The starting design was a minibinder of 67 residues, and it sat against an NlpC/P60 domain-containing protein from Mycobacteriaceae.

The target sequence: MAPEAPGGGGGGAATAVQAALTQVGTPYVWGGAAPGGFDCSGLVMWAFHQAGINLPHSSQAQANGGQPVALSDLQPGDVLTFYSDASHSGIYVGDGMMIHSSTYGQPVRVVPMTSSGPIHNARRY

The starting binder sequence: NRRRKIEYFYKVKKKVLIYLYILLKRGIMTEEQVIYILAFVATADPSDMDRMRQLNGFLRRMLDENQ

Here is the predicted structure of the unmutated complex.
């Protein structure tokens, strides 16, 4: 039995958010894309893979796929990218918050979306 | 313009190697962390540009935030 997941931008988005939230506390590991260790785009890729959506393991590539989203229209599950070079990514979880894997010594956690530097764009998958 | 993209990739790869050296020398990154990243960098080619640019941005920020 596969219950319908409540959430923001649809069933896939809700699944991705829920999957990412199960990983709070996981260590940052560059190149990581599975439970036990994630880099930024690895967490995003892994979370969406649980929803059957295949994203590339690159924050820049994640910034260019899916549909563009205005920051005034963010919904849980939207992928946020950061800095002019789009070198960081996370998943919006609502209420101005995102989940991300940021750097060594900082585990996967939910933070204000404004705490990671300038926003590059938002994409909906 | 394919030649320009390849030249740019190797410029970014060179920057990544320089940042890794600095971060290691200053004790900001461990030998294990650097060696693990070097396994990727050593075999990367221009098709890895997006991943290399992500790494470059990440390492630059680590250096800036830990000065």

Every structure here was computed, and every verdict on binding came from a prediction about the interface, with nothing measured.

The binder leaned on the target with its second and third helices. Binder residues I37, F40, R51, L55 and F58 gathered around the target's W30, while M29, Q33, F58 and M62 lay against the target's Y104. Among the polar contacts, binder R51 made a salt bridge to target D39, Q54 hydrogen-bonded to target S41 and S59, and R61 to target S87. In each round, a script made one or two swaps in the working design, meaning the best design so far.

Let's begin with R to F at position 51, together with F to P at position 58. The pair hurt predicted binding badly. In the binder's third helix, R51 had paired with target D39 and hydrogen-bonded to H57, and F58 had nestled among target Y28, W30, T103 and Y104. The variant could not be placed reliably, so we had no new contacts to inspect. Phenylalanine cannot form a salt bridge and proline tends to break helices, so either swap could have done the damage.

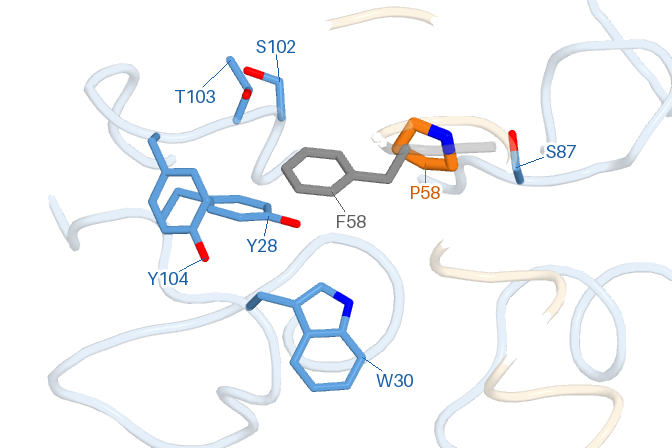
F to P at position 58, overlaid on the earlier design's pose near target Y28, W30, T103 and Y104, with the old side chain gray, the new one orange and target residues blue. The close-ups each come from a single predicted structure, whose polar contacts are dashed; only those that persist from model to model count as bonds in the text.

When R to N at position 51 went into the binder alone, predicted affinity fell steeply. The asparagine only grazed target W30, H57 and S58. The salt bridge to D39 and the hydrogen bond to H57 were gone, and binder F58 lost touch with W30. This position seemed to need the reach and positive charge of arginine, which neither replacement offered.

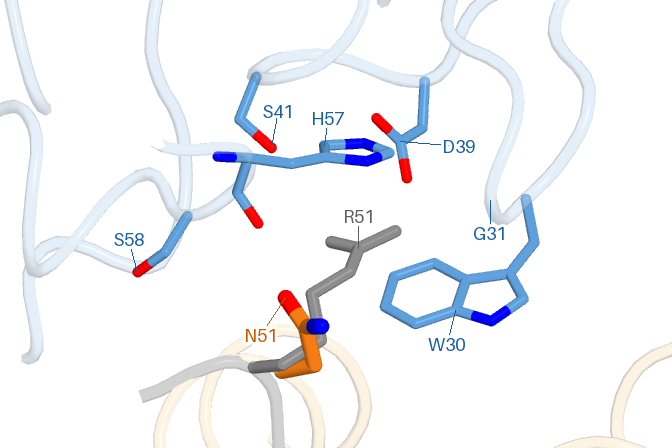
R to N at position 51, near target W30, D39, H57 and S58.

The next variant, M to Y at position 62, showed no real change in computed affinity. Late in the third helix, the tyrosine rested on target Y104 as the methionine had, suggesting that either bulky side chain could cover that ring. Binder F58 again let go of target W30, at no evident net cost. We still had the starting design as our working design.

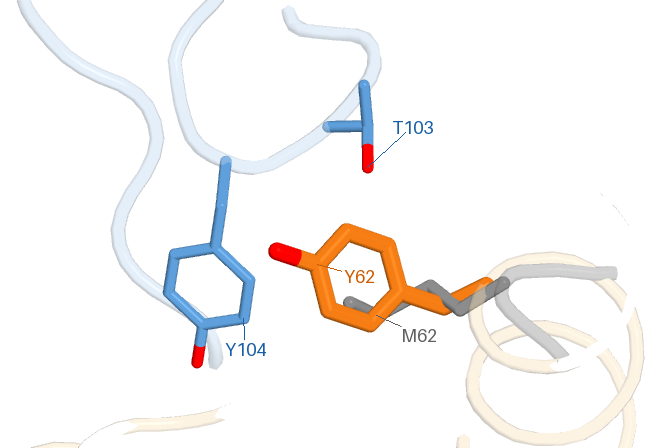
M to Y at position 62, beside target T103 and Y104.

With R to K at position 53, the binder was predicted to hold the target about as tightly as before. Both side chains lay against target Q60 from the third helix. Both are long and positively charged, so this was a conservative swap, and it was not kept.

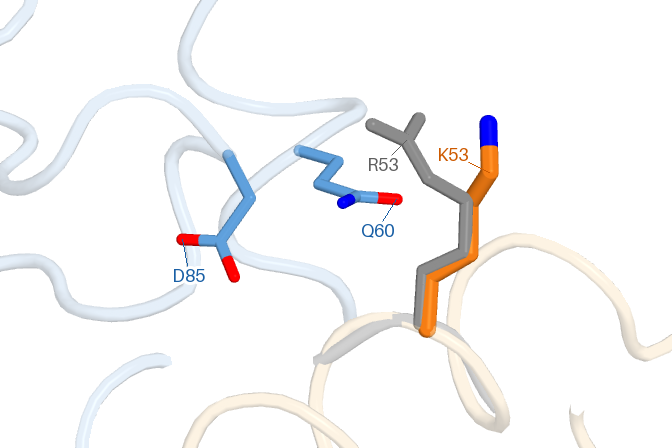
R to K at position 53, with target Q60 and D85.

Under M to Q at position 29, modelled affinity moved downward. From the loop before the binder's second helix, methionine had pressed against target Y104, whereas glutamine hardly reached it. A polar amide is probably a poorer cover for an aromatic ring. Binder Y36 picked up contact with target W30, but that evidently did not compensate.

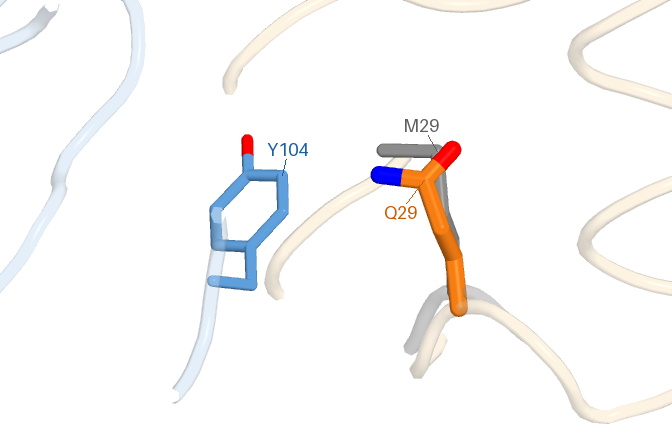
M to Q at position 29, beside target Y104.

Relative to the working design, D to N at position 50 plus L to K at position 55 greatly weakened the predicted association. Both sat in the third helix, where D50 had only brushed target S58, Q60 and A61, and L55 had packed against target W30. No trustworthy arrangement emerged for the variant. I would suspect the charge placed in the hydrophobic cluster around W30, although the two swaps were not separated.

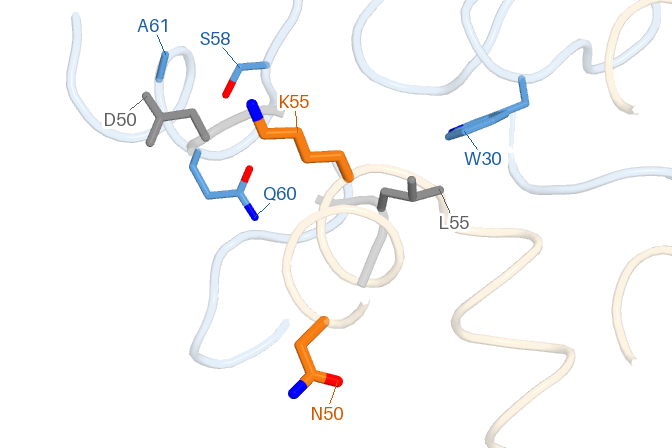
D to N at position 50 and L to K at position 55, with target W30, S58, Q60 and A61.

Now let's talk about R to M at position 53 with Q to E at position 54. Together they helped predicted binding. Methionine kept the contact with target Q60. Glutamate kept the glutamine's hydrogen bonds to target S41 and S59, including the one to the S59 backbone. A carboxylate can accept strong hydrogen bonds from such donors, which may have outweighed its uncomfortable closeness to the target's negative D39. This round could not divide the credit, and both swaps entered the working design.

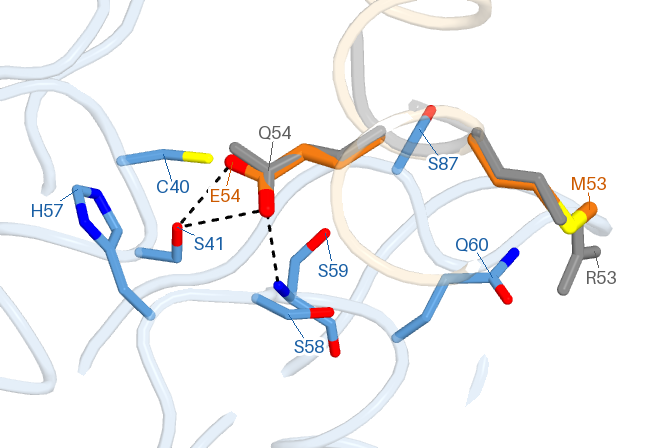
R to M at position 53 and Q to E at position 54, near target S41, S59 and Q60.

When Y to H at position 36 was put into that binder, expected affinity rose. From the second helix, tyrosine had made only glancing contact with target W30. Histidine packed against it and also hydrogen-bonded to its backbone, so the smaller ring apparently placed a polar group where it could be used. Binder D50 gave up a contact with target Q60, but the net result was a gain, and H36 was carried forward.

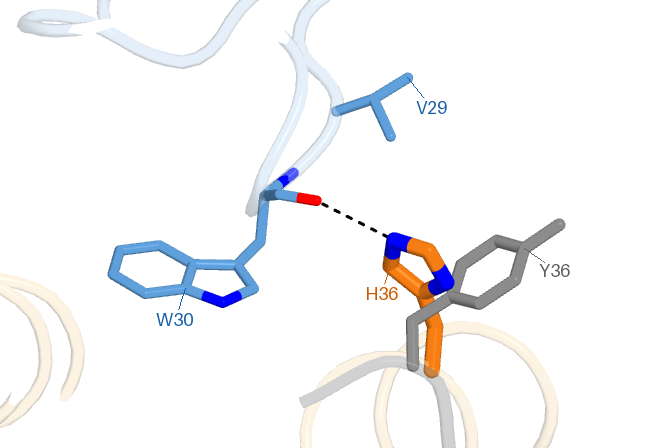
Y to H at position 36, beside target V29 and W30.

The variant with Q to E at position 33 and F to W at position 40 brought essentially no change in predicted affinity. Both positions were in the second helix. Glutamate lay on target Y104 as glutamine had, while tryptophan, despite its size, made less contact with target W30 than phenylalanine. The effects may have been small or may have cancelled, and neither swap was adopted.

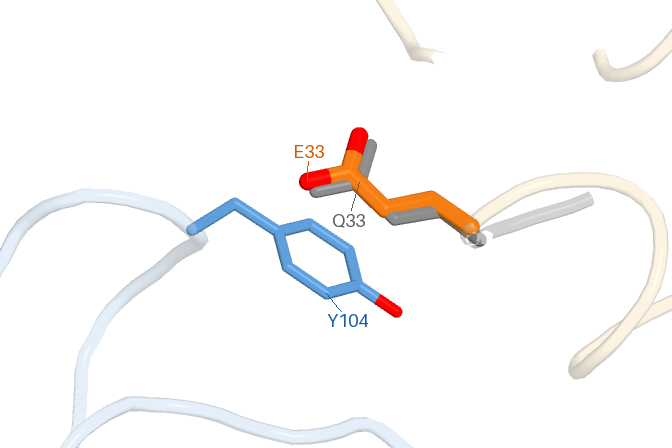
Q to E at position 33, next to target Y104.

Carrying I to P at position 37 and R to D at position 61, the binder was predicted to grip far less tightly. Proline still touched target W30, but binder H36 lost its backbone hydrogen bond there and binder M29 came off target Y104, as might happen if the second helix were distorted. In the third helix, aspartate stayed against target Y83 but lost both of arginine's hydrogen bonds to target S87, one of them to the backbone. Either disruption could have mattered.

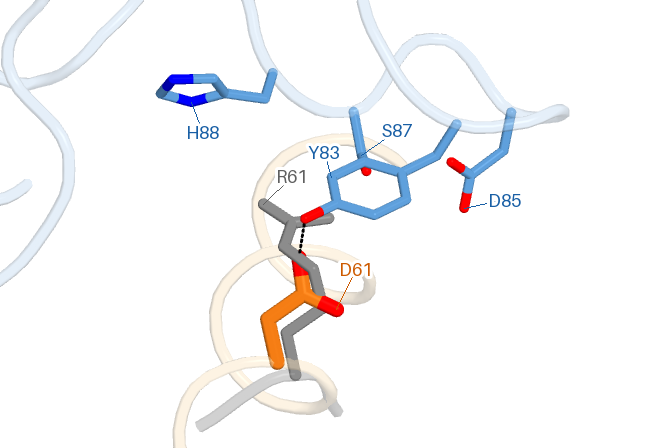
R to D at position 61, among target Y83, D85, S87 and H88.

Under V to A at position 16, computed affinity stayed about where it was. This position was in the binder's first helix, and neither residue made lasting contact with the target, which probably explains the indifference. The working design kept its valine.

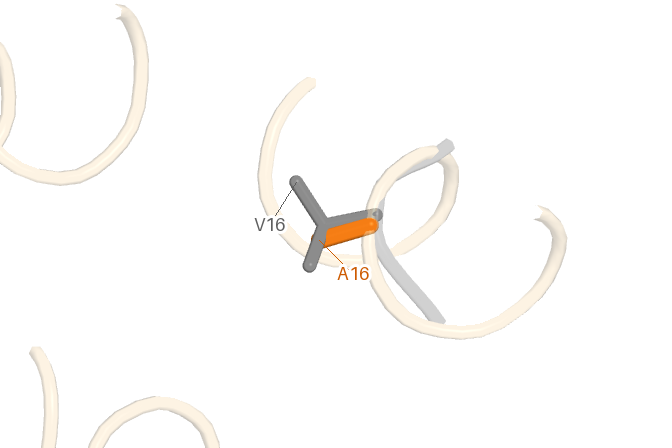
V to A at position 16, with no target residue near enough to be drawn.

Compared with the working design, E to M at position 54 plus F to T at position 58 sharply weakened the modelled association. Methionine lay against target D39 and C40, without the hydrogen bonds to S41 and S59. Threonine still reached target Y28 and T103 but no longer Y104. Binder D50 gained a hydrogen bond to target S58 and contact with Q60, and binder M62 met target T103. Those additions apparently could not make up for losing a polar anchor and an aromatic ring together.

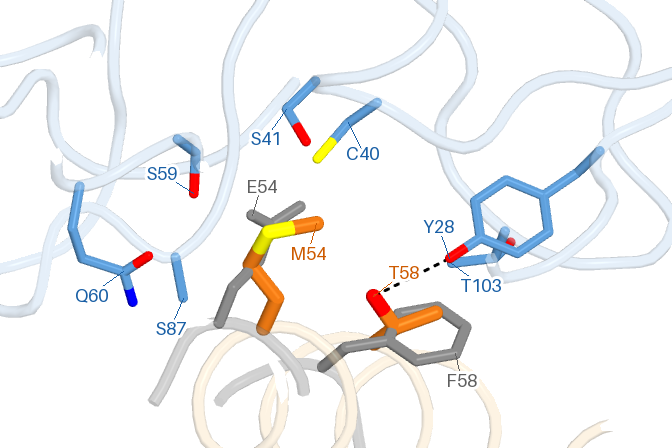
E to M at position 54 and F to T at position 58, with target Y28, C40, S41, S59 and T103.

Let's turn to E to R at position 54 with R to M at position 61. This combination did great harm to predicted binding, and left the binder's placement uncertain. You might expect arginine to welcome the nearby target D39, but it is bulky and cannot accept hydrogen bonds from target S41 and S59 as glutamate did. Nor can methionine reproduce R61's bonds to target S87. Those were plausible reasons, with no dependable structure to confirm them.

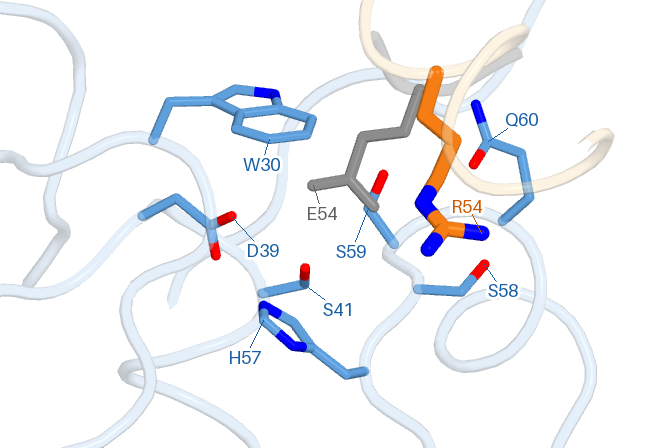
E to R at position 54, with target W30, D39, S41 and S59.

When D to I at position 50 went in, predicted affinity fell. Aspartate had only skimmed target S58, Q60 and A61, and isoleucine actually packed against S58, so the contacts did not explain the loss. Perhaps this spot simply suited a small polar residue better.

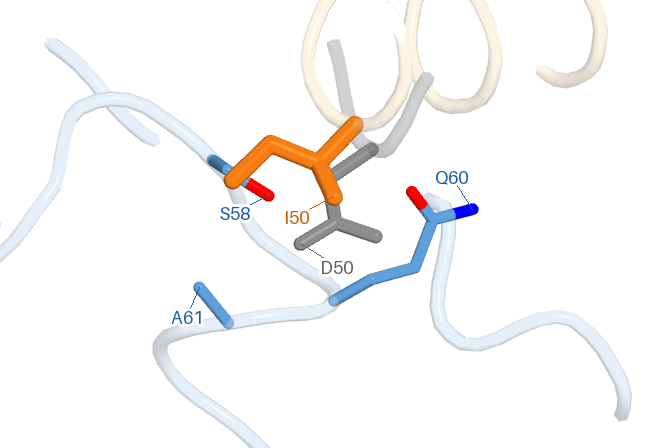
D to I at position 50, near target S58, Q60 and A61.

The variant with R to K at position 60 showed no appreciable change in expected affinity. In the working design, this third-helix arginine formed a salt bridge with target D85, while lysine found no stable partner on the target. That bridge therefore seemed to contribute little, and the arginine stayed.

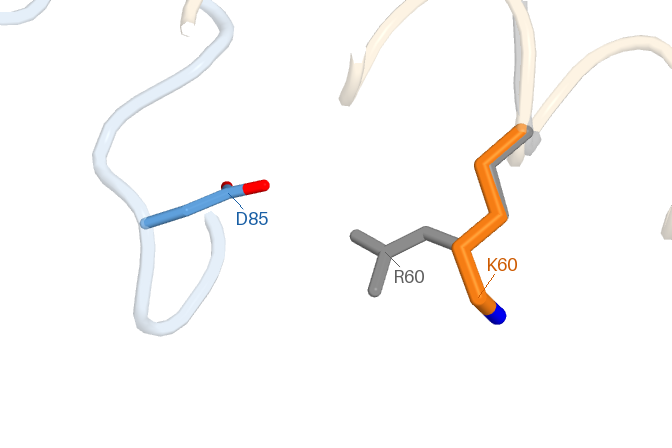
R to K at position 60, near target D85.

With E to Q at position 54 and M to F at position 62, the binder was predicted to bind less tightly. Glutamine kept the hydrogen bonds to target S41 and S59, added contact with S87 and removed the like charge near D39. Phenylalanine covered target Y104 as methionine had, so no lost contact accounted for the drop. Since tyrosine had been tolerated at 62, my suspicion fell on the missing charge at 54.

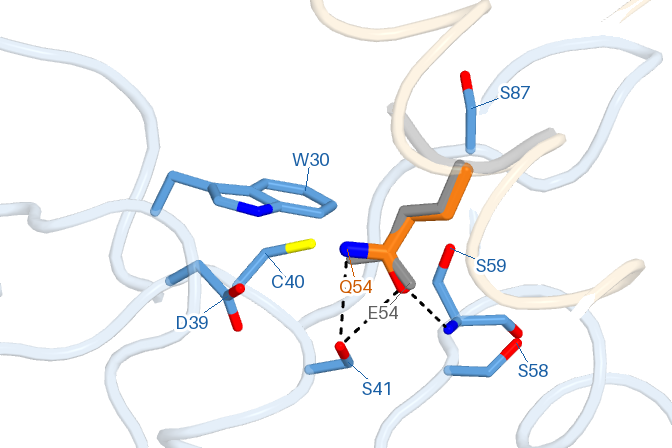
E to Q at position 54, among target D39, S41, S59 and S87.

Under F to M at position 40 and R to M at position 61, modelled affinity moved far downward. The methionines preserved the packing on target W30 and Y83 respectively, but the hydrogen bonds to target S87 vanished. Binder E54 also lost a hydrogen bond to target S59 while gaining contact with W30. Here again, a large loss accompanied the removal of R61, though that residue was never changed alone.

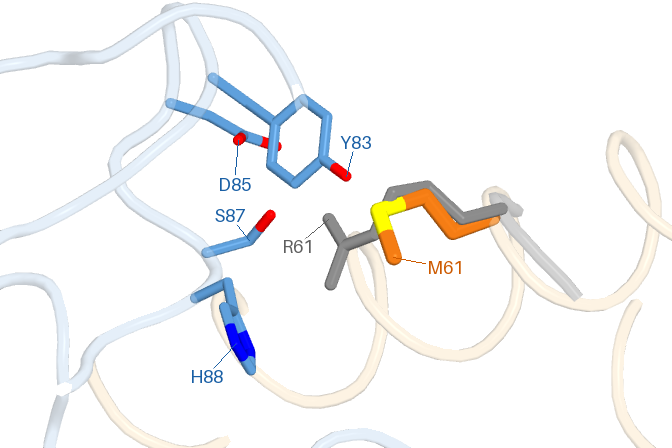
R to M at position 61, with target Y83, D85, S87 and H88.

Relative to the working design, E to K at position 32 with E to Q at position 54 weakened the predicted association. Position 32, in the second helix, had no persistent target contact with either residue. Glutamine at 54 once more kept the bonds to target S41 and S59 and touched S87. Seeing this swap lose with two different partners suggested that charged glutamate was the better acceptor here, although a longer-range effect of K32 could not be excluded.

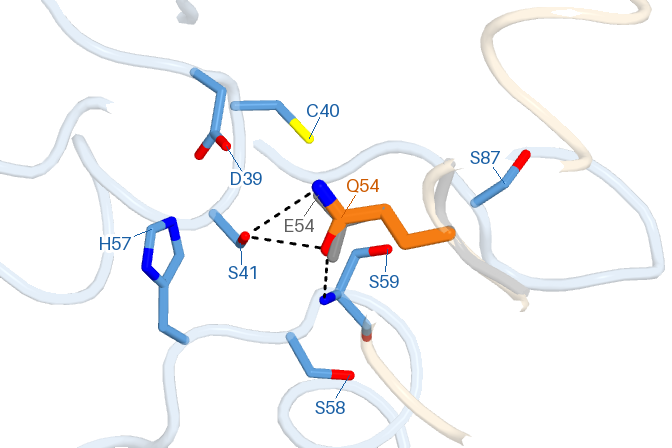
E to Q at position 54, near target D39, C40, S41 and S59.

That left the working design from round eight as the best overall. It carried Y to H at position 36, R to M at position 53 and Q to E at position 54. It was predicted to bind far better than the start, with a confidently modelled interface.

The final binder sequence: NRRRKIEYFYKVKKKVLIYLYILLKRGIMTEEQVIHILAFVATADPSDMDRMMELNGFLRRMLDENQ

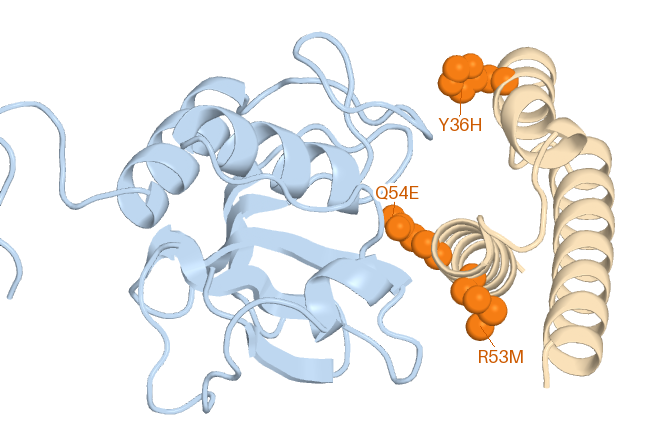
The whole final complex, with the target pale blue, the binder pale orange and the side chains that differ from the start as orange spheres.

So what did this target want from a binder? The predictions favored hydrophobic cover for its exposed aromatic rings: binder I37, F40 and L55 around target W30, binder F58 among Y28, T103 and Y104, and binder M29 plus a bulky residue at 62 on Y104. They favored histidine at 36, which both packed on W30 and bonded to its backbone.

They also favored three polar anchors on the third helix: arginine at 51 for target D39 and H57, glutamate at 54 for S41 and S59, and arginine at 61 for S87. The case for 51 rested on a single swap, while those for 54 and 61, like those for 37, 55 and 58, came from paired swaps. Methionine at 53 accompanied a gain, and positions 16 and 60 tolerated modest changes. The predictions argued against prolines in the contacting helices, a charge at 55, glutamine at 29, isoleucine at 50, and trading any anchor's hydrogen bonds for packing alone.